Designing a minibinder against a bacterial DUF4261 domain-containing protein

The target is a DUF4261 domain-containing protein from bacteria.

Target sequence: PVFNWIWFGLYRTEKGISGYTYGMECFGKDELEIIDADAQPSDVRDFLSSLASYVLEYDVTLHDGETIGFSADEKHSIVRSQGVALPDRMTLKISYGIS

Starting minibinder sequence: MKTVKVPLTEELKKEAFALMEGLGNPLIIEGVRGNTTIVIEKSEDGKDVSAEVIYADSMSEKDAINLFVEVLRASLAKVQAQ

Predicted starting complex, target first:
């Protein structure tokens, strides 16, 4: 394989914590983003890492308009749109927050 | 899982700063299979950098540090080639 490692970048905005993956496209998957989460950076990091691992381990294709959850009480909507941290490509925006 | 704080030489710090310039802070690098995690983070004033490796209990600390160096350099080479 050309590349066996995934990078996760985190950054603060005035609205919250955002994060993104970089390297998933090497495996034919869209990069993932969380935008302006009301959460600790470690929570965003852990979620992105878990979702990326799930997608790669099980060869999952996530689709625009779907929801996913790691438990019955957890639902995250997925929107495919122009990347925020990666503006030159489409990425999957995953909603994040405890409701 | 175990964690080690990597003792960074000045050369490794320069390489870490270079890698982070293109990717962000903190920078987290994970293997595709999730058994090793590297965390690189700038100090609050931005003038220093620290690194940790979270690794499997079956791996020695020496091997975890060697893996950090290999992954850092491979990642930097990949980023710089693009």

All structures and binding outcomes described here were predicted by computation, and none was measured.

The first variant carried I29L, in the binder's second strand, where isoleucine lay against target W5 and W7. Predicted binding was reduced, and the starting design remained the running best. The variant could not be placed reliably on the target. Isoleucine branches at its beta carbon and favors strands more than leucine does, which may have mattered here.

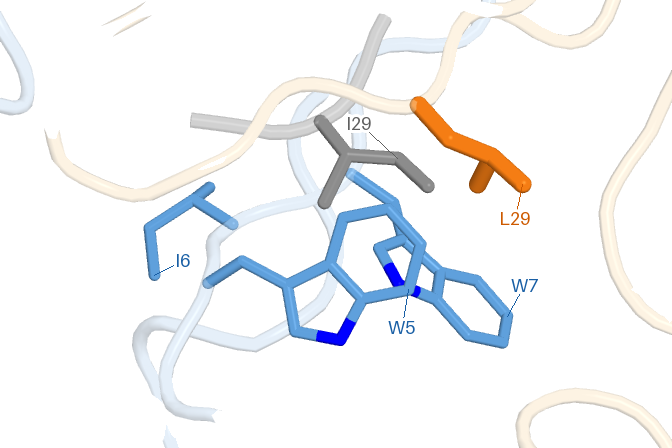
Binder substitution I29L near target W5, I6 and W7, with the old side chain in gray, the new one in orange and target residues in blue. These views use one predicted model apiece and draw its polar contacts as dashes; the text counts only contacts that most of the models share.

L27D and I28E changed the same strand. Binder L27 had touched target W7, while I28 paired with the backbone of target F8 and contacted F8 and R45. Predicted binding was greatly improved, and this variant became the running best. The pose shifted, sliding the strand pairing by two residues. Both new residues formed backbone hydrogen bonds with target L10. D27 also touched target Y11 and hydrogen bonded to the R12 backbone, and E28 formed a salt bridge with target R45. The new alignment probably helped, though the two substitutions could not be credited separately.

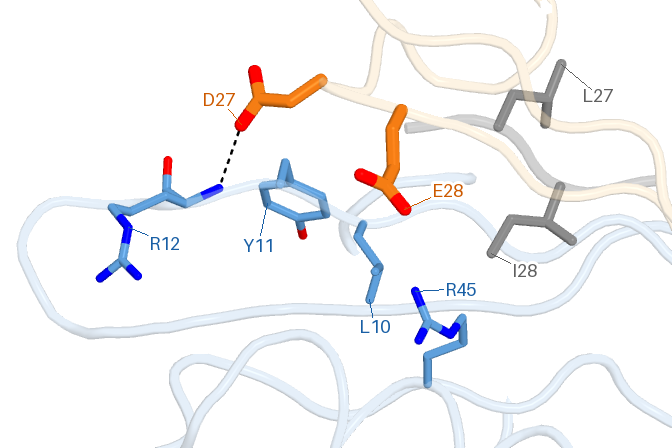
Binder L27D and I28E with target L10, Y11, R12 and R45, the old binder laid onto the new pose.

R33A in the second strand came with L67I in the second helix. Binder R33 had hydrogen bonded to the target P1 backbone and rested on N4 and W5, whereas L67 only grazed W5. The variant was a poorer predicted binder. A33 kept just the W5 contact and I67 stayed marginal, so the loss of arginine's reach was a plausible cause.

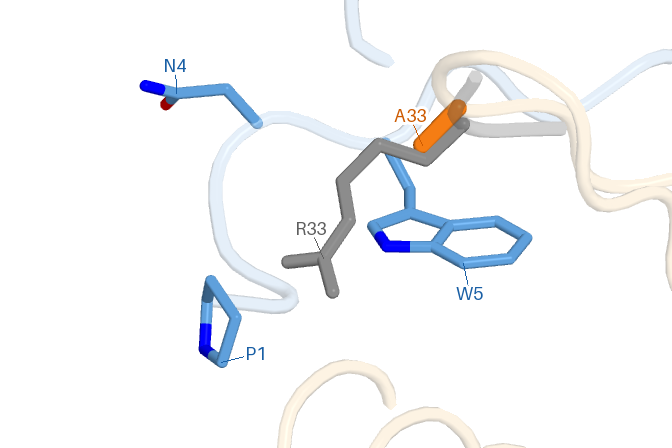
Binder R33A with target P1, N4 and W5.

Next came E28M and V32T, replacing the binder's salt bridge partner for target R45 and a valine that lay on target F8. Predicted binding was essentially unchanged, and the running best was retained. The salt bridge and the F8 contact disappeared, but both backbone pairings survived, suggesting that these mattered more than the side chains.

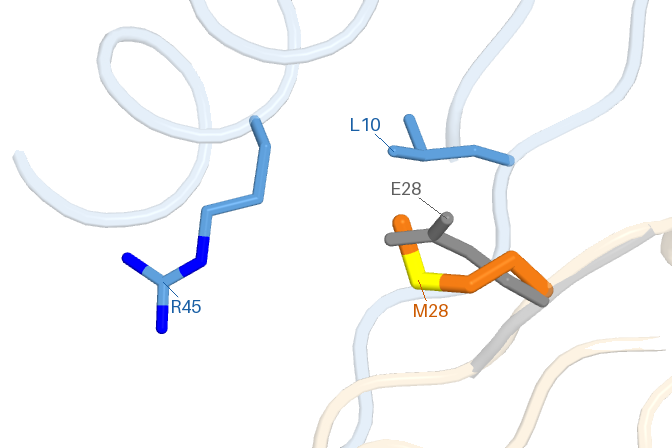
Binder E28M with target L10 and R45.

R33A was then paired with A74M, at a position in the binder's second helix that touched target V2. This combination was expected to reduce affinity. M74 still touched V2, and binder Q82 gained a hydrogen bond to target R89, but A33 again lost target P1 and N4. Two setbacks sharing R33A pointed toward that substitution without isolating it.

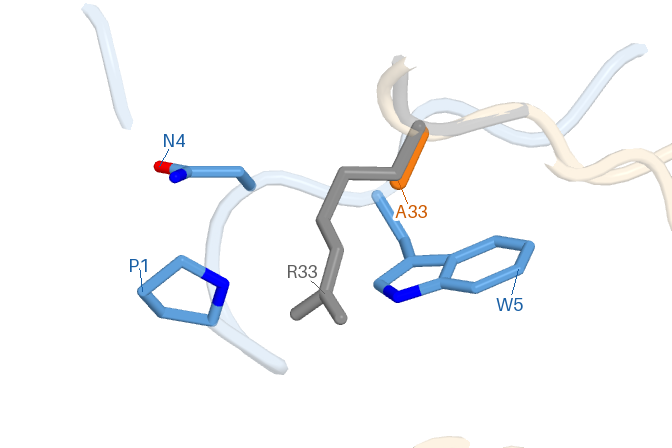
Binder R33A with target P1, N4 and W5.

G24M added a side chain to a binder loop glycine that had only brushed target Y20 and A85. Predicted binding was reduced, even though methionine reached target A85 and P87. The loop may need glycine's small size or its freedom to adopt unusual backbone angles.

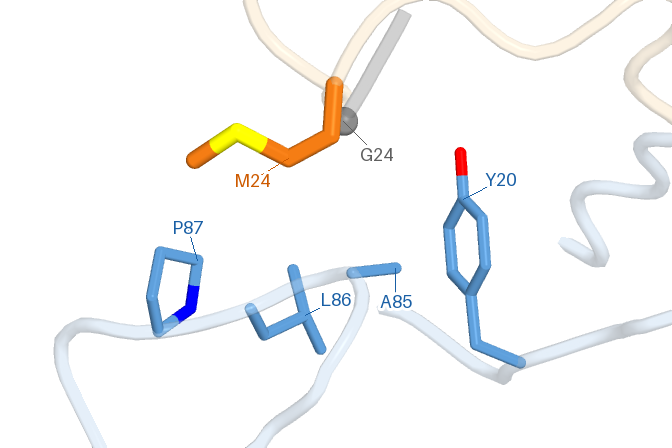
Binder G24M with target Y20, A85, L86 and P87.

L23D and E28L were tested together. Binder L23, in the same loop, sat against target W7 and Y22 and made a backbone hydrogen bond to Y20; E28 contacted target L10 and R45. The result was a poorer predicted binder. Both positions kept only their backbone hydrogen bonds, and binder L19, S75 and V79 also lost contact with W7 or Y22. A charged aspartate was probably a poor match for that aromatic patch.

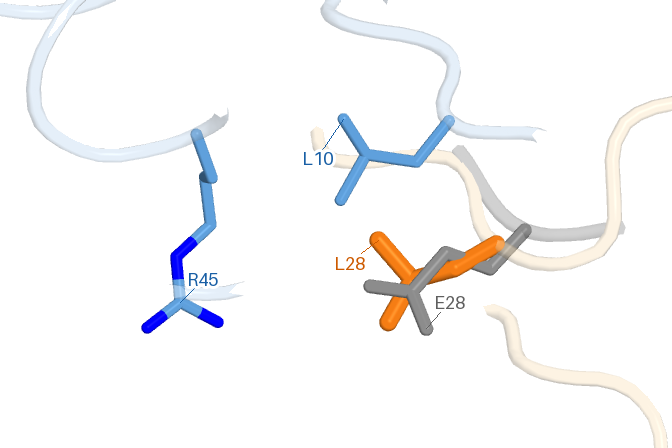
Binder E28L with target L10 and R45.

The same two binder positions then received L23I and E28F. This variant was a far better predicted binder and became the running best. I23 kept target Y20 and Y22 but no longer lay on W7, and F28 kept L10 without the salt bridge. Isoleucine may have suited the loop's shape, but the contacts did not explain so large a gain, and neither substitution was tested alone.

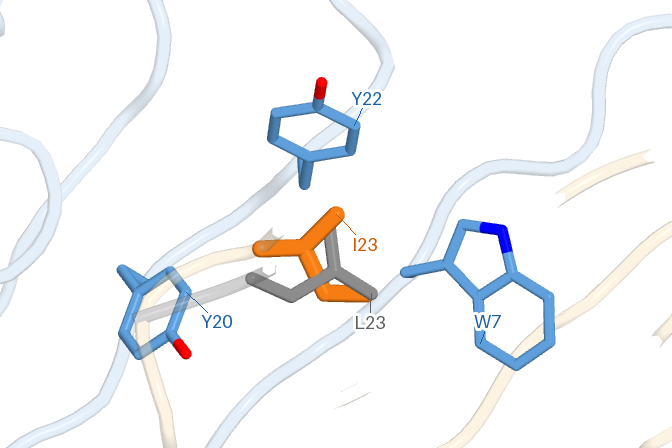
Binder L23I with target W7, Y20 and Y22.

I23D and R33M replaced binder residues that rested on target Y22 and W5, respectively. Predicted binding was sharply reduced. M33 still touched W5, while D23 lost Y22 and kept only its backbone bond to target Y20. As with the earlier aspartate, removing a hydrophobic side chain beside the tyrosine was a likely contributor.

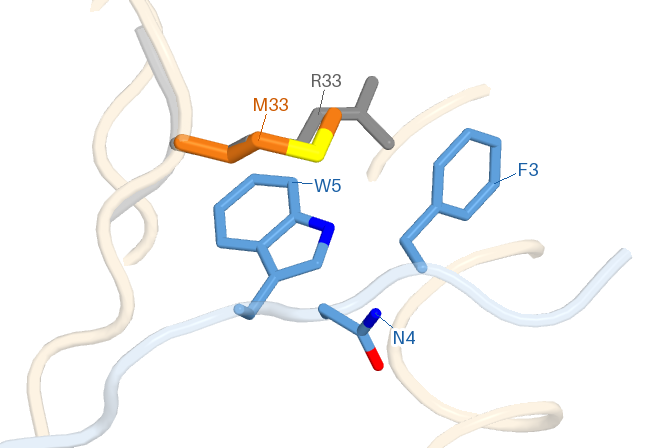
Binder R33M with target F3, N4 and W5.

I23L restored the binder's original leucine beside target Y22, and V32I enlarged the side chain on target F8. The pair was expected to reduce affinity greatly. I32 kept valine's contacts. L23 and binder S75 regained target W7, while binder V71 lost it. The packing around this tryptophan may have become less favorable, although the extra bulk at position 32 could also have been responsible.

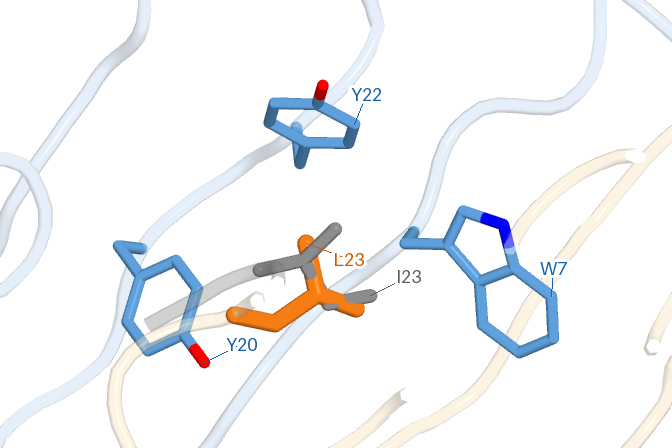
Binder I23L with target W7, Y20 and Y22.

S75T changed a serine in the binder's second helix that made only glancing contact with target W7. Predicted binding was improved, and the substitution was carried into the running best. Threonine packed against the tryptophan, its added methyl group probably filling a small gap beside the ring. With no other substitution present, the gain belonged to this one.

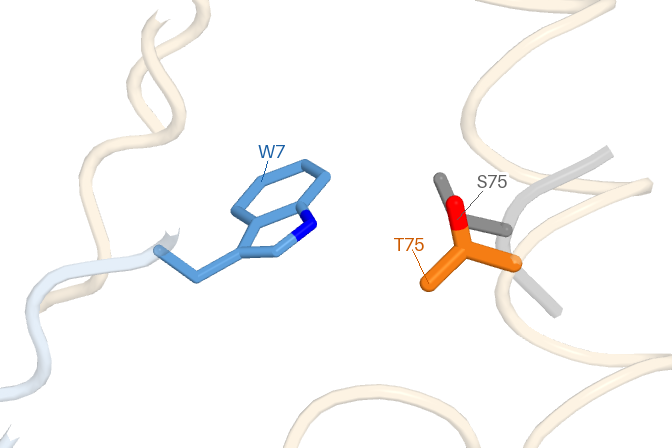
Binder S75T with target W7.

I23M, at the binder position beside target Y22, was combined with E70Q, at a helix position with no lasting target contact. The variant was a comparable predicted binder and was not kept. M23 touched target W7 and Y22, and Q70 made no lasting contact either. A flexible hydrophobic chain seemed acceptable at position 23, so touching W7 from there was apparently not harmful in itself.

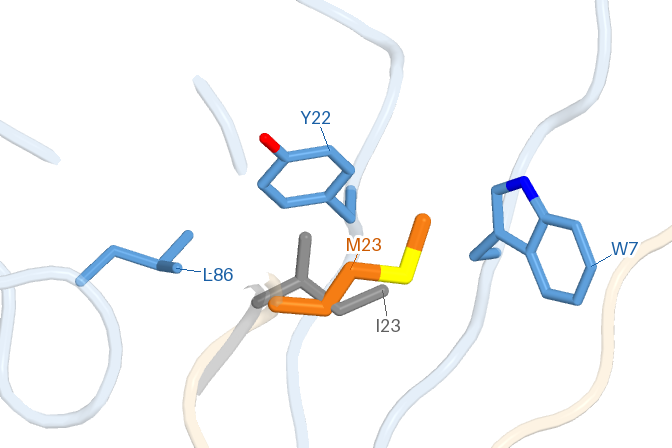
Binder I23M with target W7, Y22 and L86.

R33H and L67V followed. Binder R33 had contacted the target P1 backbone and W5, and L67 had lain at the fringe of W5. Predicted binding was about the same, leaving the running best in place. H33 lost the P1 hydrogen bond but rested on target N4 and W5, and V67 also met W5. These contacts may have made up for the lost bond.

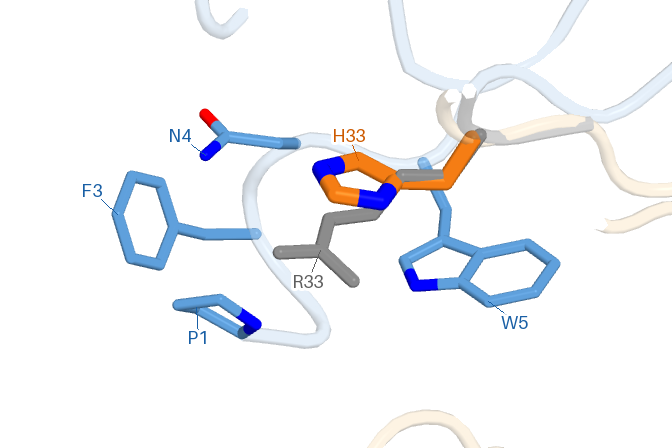
Binder R33H with target P1, F3, N4 and W5.

I23F and I38F introduced two aromatic rings. Binder I23 had touched target Y22, and I38, in the third strand, had touched target W5 and W7. This was a much poorer predicted binder. Both phenylalanines kept those contacts and F23 also reached W7, but binder V71 lost its contact with W7. One or both rings probably crowded the space around it.

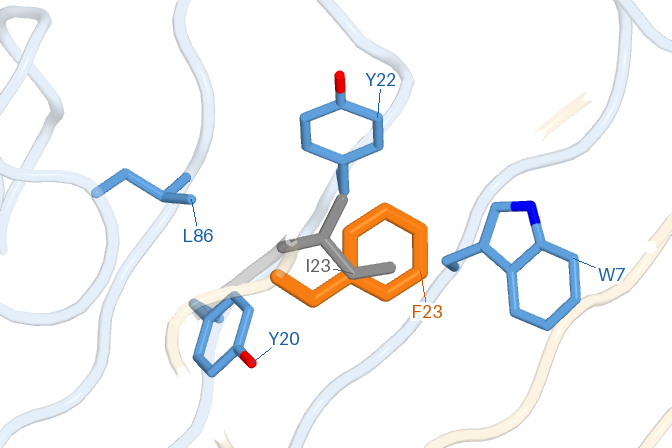
Binder I23F with target W7, Y20, Y22 and L86.

T36I, in the binder's third strand, was tried with L67I. T36 had rested on target W5, which L67 scarcely reached. The pair was expected to leave affinity about where it was, and it was not adopted. The contacts stayed the same, suggesting that extra hydrophobic surface here added little. The tolerance of L67I also strengthened the suspicion that R33A had caused their earlier joint setback.

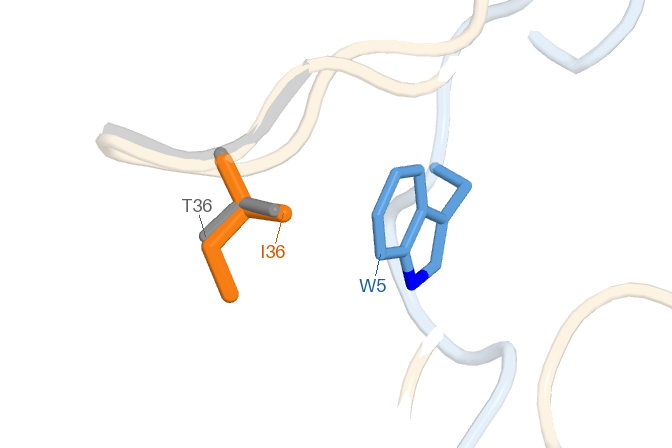
Binder T36I with target W5.

G24K and L67R placed positive charges at two lightly engaged binder positions, the first near target Y20, A85 and L86 and the second near target W5. Predicted binding was greatly reduced. K24 touched A85 and R67 remained peripheral. Elsewhere, binder F28 gained contact with target R45 and D27 lost target Y11. As with methionine, replacing the glycine may have strained the loop, though R67 could have shared the blame.

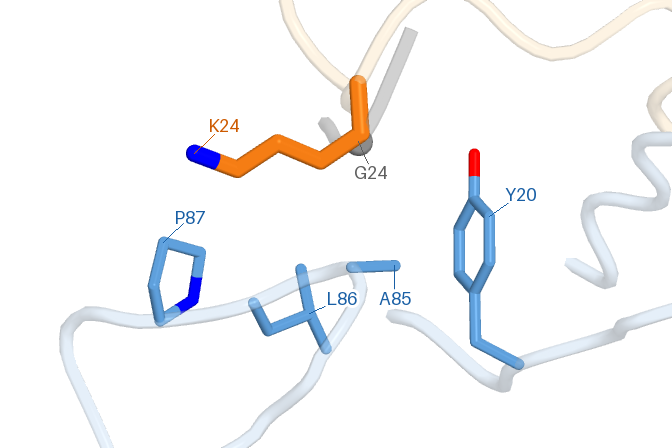
Binder G24K with target Y20, A85, L86 and P87.

F28D replaced a binder ring that lay on target L10. Predicted binding was essentially unchanged, and phenylalanine was retained. D28 lost the side-chain contact but kept the backbone pairing with L10, while binder L67 settled against target W5. The ring thus appeared dispensable, which hinted that L23I had supplied much of their earlier joint gain.

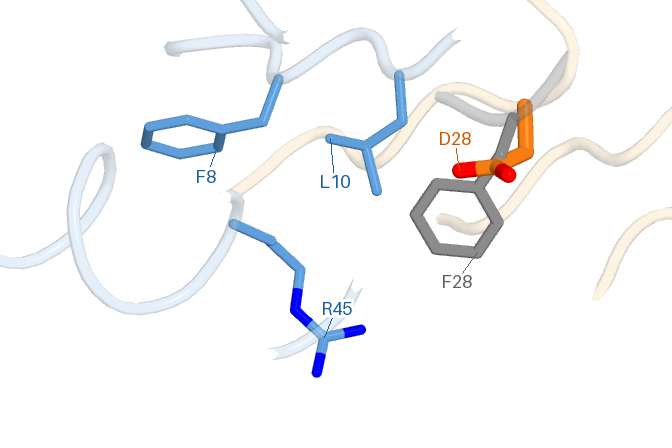
Binder F28D with target F8, L10 and R45.

The best design overall was the variant that introduced S75T. It differed from the start by L23I, L27D, I28F and S75T, and it was a far better predicted binder with a confidently modelled interface.

Final sequence: MKTVKVPLTEELKKEAFALMEGIGNPDFIEGVRGNTTIVIEKSEDGKDVSAEVIYADSMSEKDAINLFVEVLRATLAKVQAQ

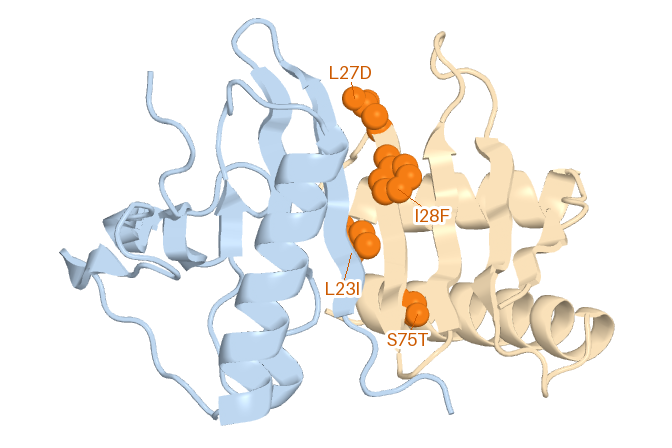
The final complex, with the target in pale blue, the binder in pale orange and side chains that differ from the start as orange spheres.

The predictions favor a binder strand that pairs with target I6, F8 and L10 through the backbones of binder V32, E30, F28 and D27. In this alignment, aspartate at binder position 27 reaches the target R12 backbone and E30 forms a salt bridge with target R45. Position 28 appears to accept either hydrophobic or acidic side chains. Position 33 seems to favor a sizable polar residue, arginine or histidine, beside target W5.

The predictions also favor closely fitted, mostly beta-branched side chains around the target's aromatic residues: binder I29, T36, I38, V71 and T75 against W5 and W7, and binder I23 and V79 against Y22. Methionine appears acceptable at position 23, and glycine is preferred at 24. Leucine at 29 and methionine at 24 are best avoided, as each reduced predicted binding alone. On less direct evidence from paired substitutions, so are aspartate or a return to leucine at 23, phenylalanine at 23 or 38, lysine at 24 and alanine at 33.